# A nanobody against a DUF3572 family protein

The target, a DUF3572 family protein from Alphaproteobacteria: MDKDRAEIISINCLSFIAADEKYLAGYLNLTGTDIYQLKKNTENPDEMPSILASVLDYLMQNETYLIEFSEVYEVDPTDIQKARRLFPGADLF

The starting nanobody, numbered sequentially along the chain: QVQLQESGGGLVQAGGSLRLSCAASEHSSSINSMGWFRQAPGKEREFVAAIYVFVSRTYYADSVKGRFTISRDNAKRTQYLQMSSLKPEDTAVYYCAASRFGPRDPREEDPSYWGQGTQVTVSS

Backbone model:
């Protein structure tokens, strides 16, 4: 999977989470941040790769959310795992 | 259902500037990106620029990079295309579009919503 495809999938995942109050609250609690700080960090090129990694990890830990995302954005769930490998911390399992 | 309304097209001399606007009738949680495409007579529609709704990430076609700037006012659900240093080859109908996909996704060629188009004519 190339980096452009992985970025597209990951930003779609971020948008998917941000559009649902429950999904967003769960993500913010897991990562210990708030919506204001999250938006600010997505504008920082040094922070963006880690944010995208954490968003994919959040989605993959929640099978129901993963399936829903995959249907809405027409993405194969295995491609989400492949995309994760192109972001920081991928070799941690 | 989201409806897109373009404005700002017109006739301009080469080297001139125009600003296109596109307002959305409502918010939709299934929209991830908004952008602009253009179609000149006898040519296929081509990508111009796009911006993600949640993040301020932008993408441009190589032919407009450095001359065009896309931006968004989230409160107004409006996106803008500032066009500078216009050339006769920029003459086209410009379409606003909204999509679930990003500008480098192969499926971007079939956005969920399209505006009616606005004519931009650049005279030499």
């Amino acid at each position: 999977m190339d980096k452009d495809r992985a970025e597209i999938i990951s930003i779609n995942c971020l948008s998917f989470i941000a559009a649902d109050e429950k999904y967003l609250a769960g993500y913010l609690n897991l990562t210990g941040t708030d919506i204001y700080q999250l938006k600010k960090n997505t504008e920082n090129p040094d922070e963006m790769p880690s944010i995208l990694a954490s968003v994919l990890d959040y989605l993959m830990q929640n099978e129901t959310y993963l399936i829903e995302f995959s249907e809405v954005y027409e993405v194969d769930p295995t491609d989400i795992q492949k995309a994760r490998r192109l972001f920081p911390g991928a070799d941690l399992f | 259902q989201v409806q897109l309304q373009e404005s700002g097209g017109g006739l301009v001399q080469a080297g001139g500037s125009l600003r296109l606007s596109c307002a959305a009738s409502e918010h939709s949680s299934s929209i991830n990106s908004m952008g602009w495409f253009r179609q000149a007579p006898g040519k296929e529609r081509e990508f111009v620029a796009a911006i993600y709704v949640f993040v301020s990430r932008t993408y441009y076609a190589d032919s407009v990079k450095g001359r065009f700037t896309i931006s968004r006012d989230n409160a107004k659900r409006t996106q803008y295309l500032q066009m500078s240093s216009l050339k006769p080859e920029d003459t086209a109908v410009y379409y606003c579009a909204a999509s679930r996909f990003g500008p480098r996704d192969p499926r971007e060629e079939d956005p969920s919503y399209w505006g009616q188009g606005t004519q931009v004519t650049v005279s030499s």

All structures and binding outcomes here are computed predictions, not measurements.

## CDR1 and the middle of CDR3

The first candidate is N32T, and its predicted interface is likely worse than that of the starting design, our template. Asn32, in CDR1, hydrogen-bonds to the target's Asn12 and Ser15 and rests against both. With threonine, no reliable binding pose emerges. Its shorter, branched side chain may fit poorly against this polar patch of helix.

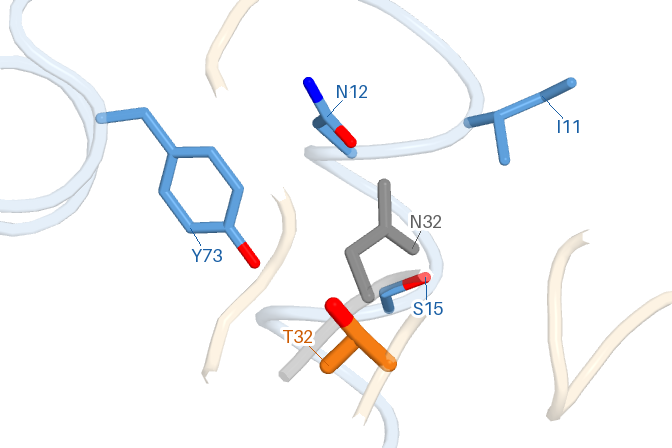
N32T near the target's Ile11, Asn12, Ser15 and Tyr73, with the old side chain gray, the new one orange and target residues blue. These views use one predicted model apiece and draw its polar contacts as dashes; some don't hold up in repeat predictions, and the text doesn't count them.

The G102L candidate looks, in the model, like a worse binder than the template. Gly102, in CDR3, only grazes the target's Asn12, and the leucine version cannot be placed with confidence. The loop may need glycine's small size or flexible backbone.

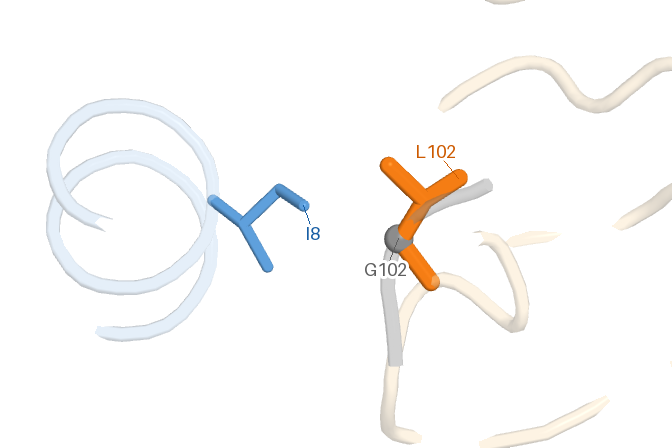
G102L with the target's Ile8.

With R104E, modelled affinity seems about the same as the template's. Arg104, in CDR3, forms a salt bridge with the target's Asp4 and lies against Ile8. Glutamate keeps the Ile8 contact but brings its negative charge near the target's Glu7, which also loses its hydrogen bond to the binder's Tyr59. That a charge reversal is tolerated suggests the salt bridge is worth little. The template stays.

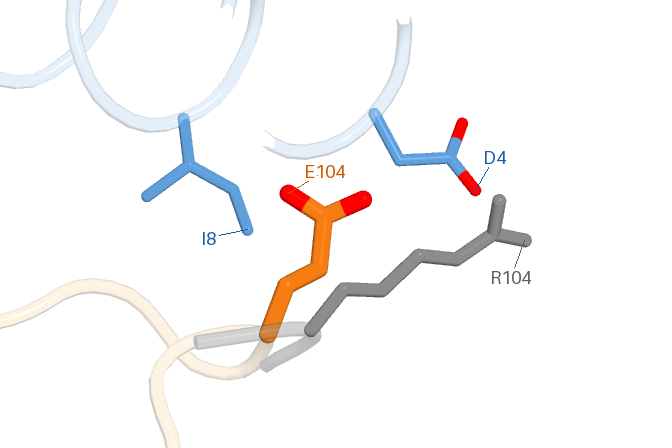
R104E with the target's Asp4 and Ile8.

## CDR2 and CDR3 along the target's first helix

The candidate combining Y52F and Y59H is predicted to lose affinity. In CDR2, Tyr52 leans on the target's Ile11, and Tyr59 hydrogen-bonds to Glu7. Histidine might be too short to keep that bond, but the pose is uncertain and the two swaps cannot be judged separately.

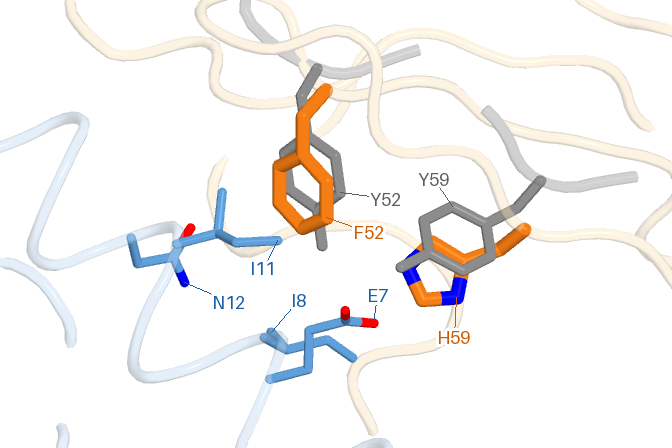
Y52F and Y59H with the target's Glu7, Ile8, Ile11 and Asn12.

Once Y52V, R104K and R107V are in the sequence, expected affinity is lower. Valine replaces the ring that covers the target's Ile11, and lysine keeps the positive charge that faced Asp4. The other valine removes Arg107, which sits near the target's like-charged Arg5 but forms a salt bridge with Glu74 and hydrogen-bonds to the backbone of Tyr73 and Glu74. No convincing pose remains to show which change matters.

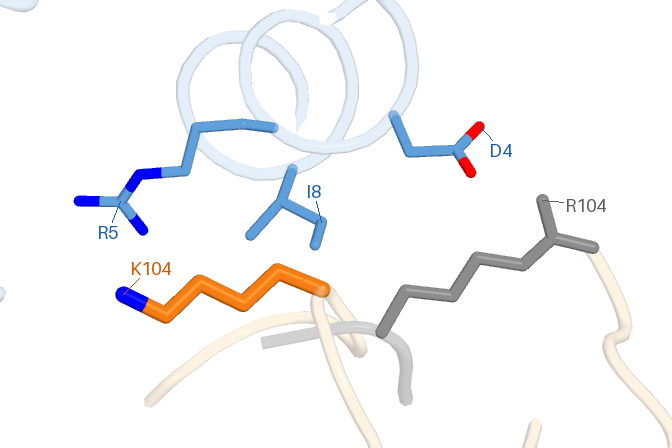
R104K, laid onto the template's pose, with the target's Asp4, Arg5 and Ile8.

For F101L, G102S and E109L together, all in CDR3, the predicted outcome is a loss of affinity. Phe101 and Gly102 just brush the target's Tyr73 and Asn12, respectively, and Glu109 has no steady partner. Such light contacts do not explain why the pose becomes unreliable, though this is another candidate that gives up Gly102.

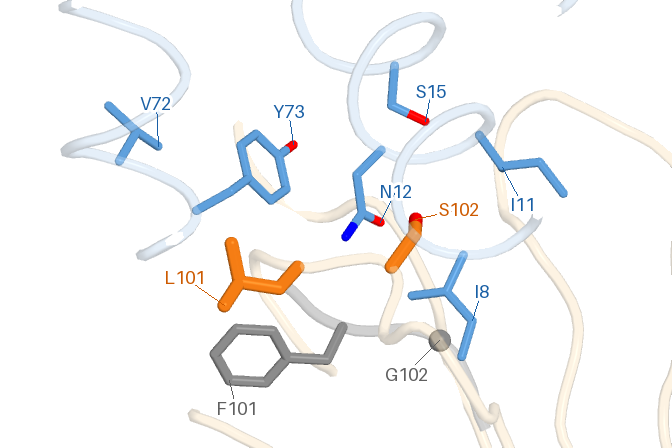
F101L and G102S, laid onto the template's pose, with the target's Ile8, Ile11, Asn12, Ser15, Val72 and Tyr73.

The modelled interface for N32S is likely worse than the template's. Serine can hydrogen-bond, but like threonine it yields no dependable pose. Asparagine's longer amide, both donor and acceptor, may be better suited to reaching the target's polar groups, here Asn12 and Ser15.

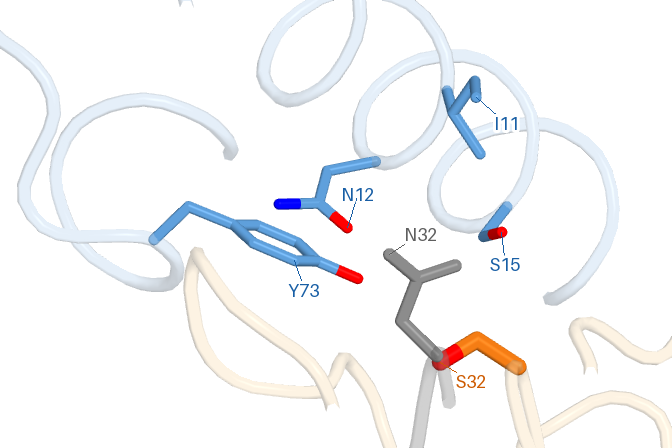
N32S with the target's Ile11, Asn12, Ser15 and Tyr73.

D105V looks like a far worse binder in the prediction. Asp105, in CDR3, sits against the target's Ile8, so a hydrophobic valine might seem a natural fit, yet the complex loses its defined pose. That contact does not explain the drop. The carboxylate may support the loop or complement the target's nearby Arg5.

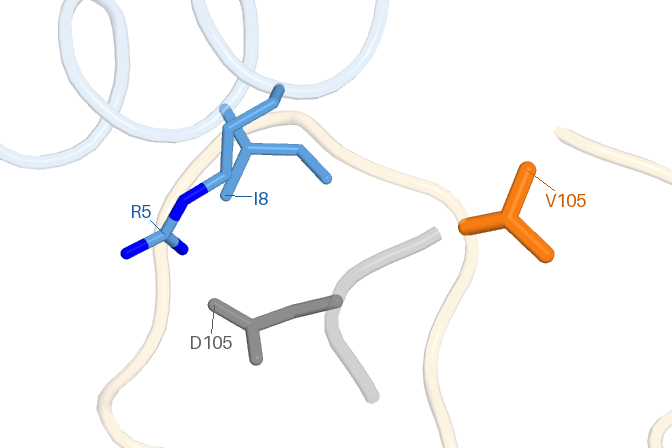
D105V, laid onto the template's pose, with the target's Arg5 and Ile8.

## The CDR2 tip and the neighboring loops

With F54W and R57L, computed affinity seems lower than the template's. Phe54, at the tip of CDR2, nestles among the target's Leu14, Ala18, Ile35, Leu38 and Lys39, while Arg57 forms a salt bridge with Glu7. Tryptophan may crowd that largely hydrophobic pocket, and leucine cannot pair with a charge. With no trustworthy pose, neither swap can be singled out.

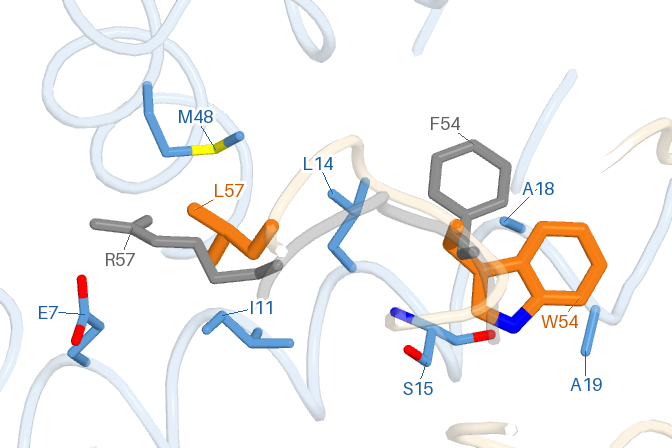
F54W and R57L with the target's Glu7, Ile11, Leu14, Ser15, Ala18, Ala19 and Met48.

The candidate carrying N32H, Y59R and R104P is expected to lose a great deal of affinity. It alters a contact in each CDR at once: the hydrogen bonds to the target's Asn12 and Ser15, the one to Glu7, and the salt bridge to Asp4. Proline also constrains the CDR3 backbone. The model settles on no pose, and the cause stays open.

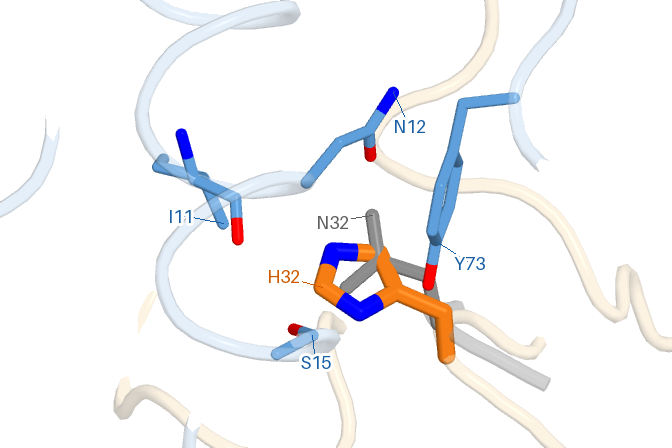
N32H, laid onto the template's pose, with the target's Ile11, Asn12, Ser15 and Tyr73.

Once R104S is in place, predicted affinity is higher. Arginine's contacts with the target's Asp4 and Ile8 disappear, and the backbone of Ser104 hydrogen-bonds to Asn12. Elsewhere, the binder's Tyr52 gains a hydrogen bond to the same Asn12, and its Tyr59 and Arg107 settle against the target's Asp4 and Ile8, respectively. A small side chain seems to let the loops sit more snugly on the helix. This candidate becomes the template.

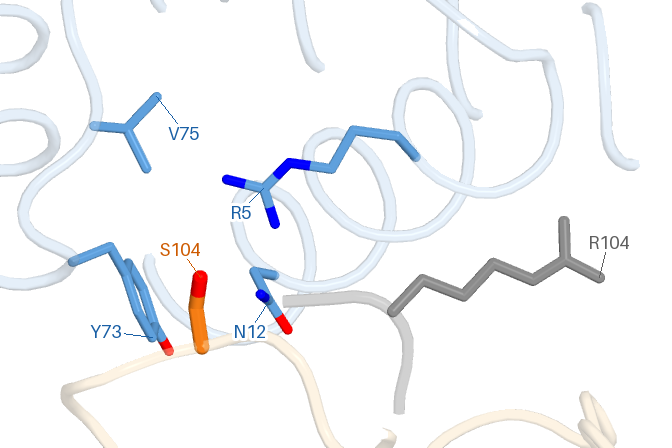
R104S, with the old binder laid onto the new pose, beside the target's Arg5, Asn12, Tyr73 and Val75.

For R57P, the predicted outcome is a large loss of affinity. In the new template, Arg57 lies against the target's Glu7 and Ile11 and forms a salt bridge with Glu7. Proline removes the charge and restricts the backbone, and no clear pose survives. This version of CDR2 may be unable to absorb those changes.

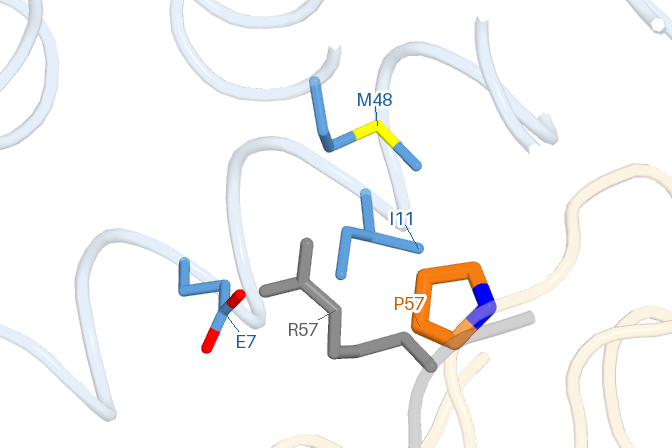
R57P with the target's Glu7, Ile11 and Met48.

## The surface around the target's Ile11 and Asn12

The predicted interface for Y52F with P103S is likely better than the template's. Phe52 gives up tyrosine's hydrogen bond to the target's Asn12 but now covers Ile8 as well as Ile11, a good match for a nonpolar ring. Pro103 only skimmed the target's Val72 and Tyr73, whereas Ser103 hydrogen-bonds to Asn12 through its backbone, perhaps helped by the amide hydrogen that proline lacks. The credit cannot be divided, and both swaps enter the template.

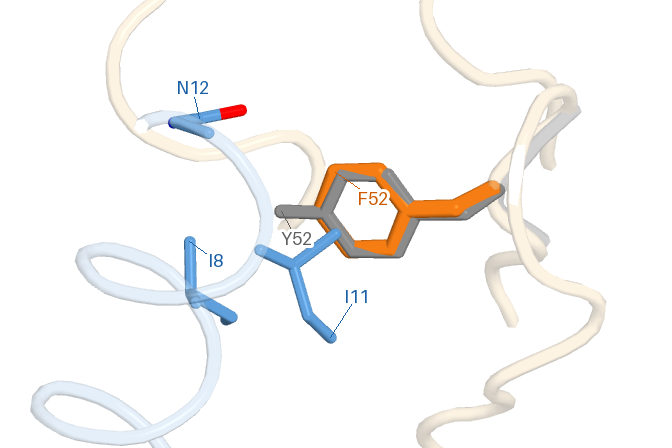
Y52F with the target's Ile8, Ile11 and Asn12.

V55I looks like a better binder in the model. Val55, in CDR2, touches the target's Ile11 and Thr42. Isoleucine keeps both and also reaches Leu14 and Met48, so its extra carbon probably fills spare hydrophobic space. The swap is carried forward.

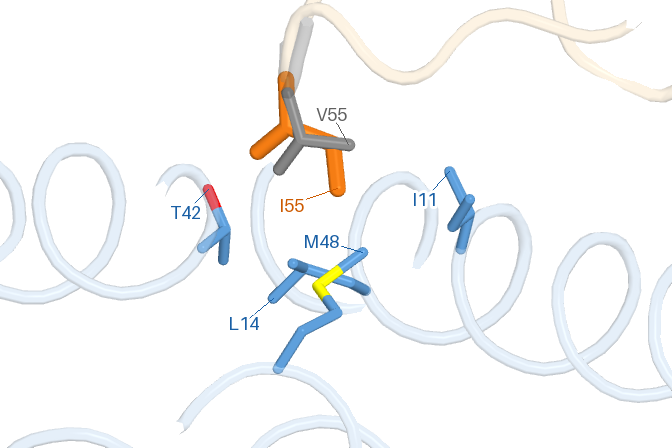
V55I with the target's Ile11, Leu14, Thr42 and Met48.

With V53T, R57P and F101E, computed affinity seems higher, and all three join the template. Position 53 has no steady target contact before or after. Pro57 loses the salt bridge to the target's Glu7 but keeps arginine's packing on Ile11 and Met48. Glu101 stays against the target's Tyr73 and drops phenylalanine's contact with Ser15. Meanwhile, the binder's Asn32 trades its hydrogen bonds to Asn12 and Ser15 for one to Tyr73, and its Ile55 reaches the target's Lys39.

No single swap can claim the gain. R57P fared badly alone on an earlier template, so its effect appears to depend on the surrounding sequence.

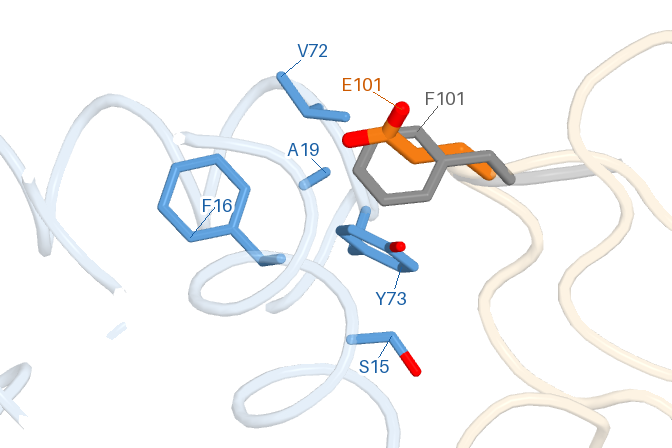
F101E with the target's Ser15, Phe16, Ala19, Val72 and Tyr73.

## The end of CDR3 and the CDR2 pocket

The candidate with E108R and D110K is predicted to lose much of its affinity. Neither original residue holds a steady target contact. Arg108 gains a salt bridge to the target's Asp2, Lys110 finds no partner, and the binder's Asn32 switches from Tyr73 back to Asn12 and Ser15. These contacts do not account for so large a loss. Reversing two charges may disturb CDR3 itself.

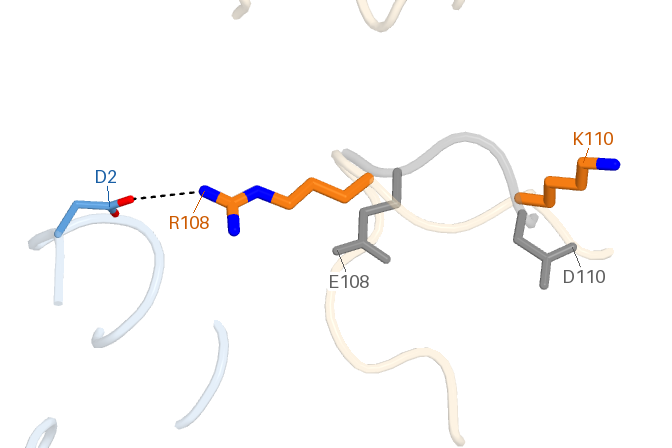
E108R and D110K with the target's Asp2.

Once P111A is introduced, modelled affinity is lower. Neither proline nor alanine makes steady contact here, but the binder's Phe54 shifts from the target's Ala18 and Ile35 toward Ile11 and Ser15, and its Asn32 bonds to Ser15 instead of Tyr73. Proline may stiffen CDR3 in a way that positions the whole binder.

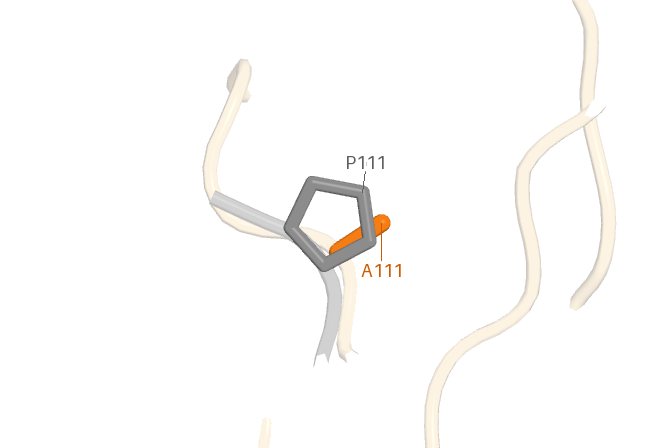
P111A, with no target residue close enough to be drawn.

For F54H, the predicted outcome is a large loss of affinity. Phenylalanine fits among the target's Leu14, Ala18, Ile35 and Lys39, whereas histidine merely grazes Thr42. The binder's neighboring Ile55 also loses Lys39 and Thr42. Its Asn32 moves from the target's Tyr73 to Asn12, and its Tyr59 gains packing on Glu7, without making up the difference. The smaller, polar ring probably suits this greasy pocket poorly.

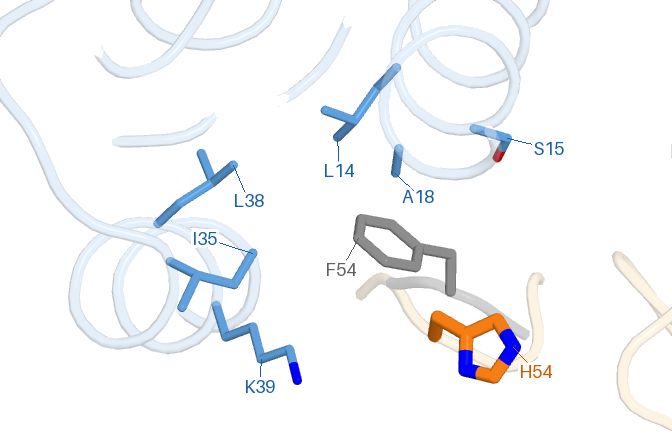
F54H with the target's Leu14, Ser15, Ala18, Ile35, Leu38 and Lys39.

## What this target wants from a binder

The best design carries Y52F, V53T, V55I, R57P, F101E, P103S and R104S. It is predicted to bind far better than the start, with a confidently modelled interface.

Its sequence: QVQLQESGGGLVQAGGSLRLSCAASEHSSSINSMGWFRQAPGKEREFVAAIFTFISPTYYADSVKGRFTISRDNAKRTQYLQMSSLKPEDTAVYYCAASREGSSDPREEDPSYWGQGTQVTVSS

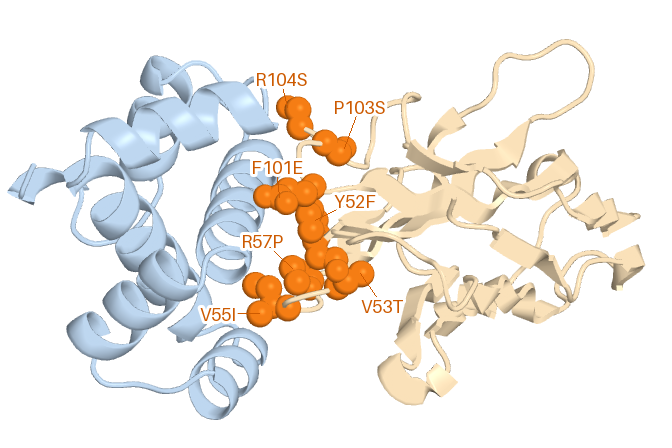
The final complex, with the target pale blue, the binder pale orange and the side chains that differ from the start as orange spheres.

The predictions favor a hydrophobic CDR2. Phe54 fills the pocket at the target's Leu14, Ala18, Ile35 and Lys39, Ile55 extends that patch to Ile11, Thr42 and Met48, and Phe52 covers Ile8 and Ile11. Tyr59 adds packing and a hydrogen bond to the target's Glu7. Proline at 57 is favored only in the company of the later swaps.

In CDR3, they favor small residues: Gly102, then Ser103 and Ser104, whose backbones bond to the target's Asn12. The binder's Asp105 pairs with the target's Arg5 and joins Pro106 and Arg107 against Ile8. At the target's Tyr73, the binder's Asn32 supplies a hydrogen bond and its Glu101 supplies packing.

The predictions argue against serine or threonine at binder position 32, histidine at 54, leucine at 102 and valine at 105. They also disfavor replacing Pro111 with alanine or making both 108 and 110 positive, although the original residues there have no steady target contact. Overall, close nonpolar packing and backbone hydrogen bonds appear to matter more here than adding salt bridges.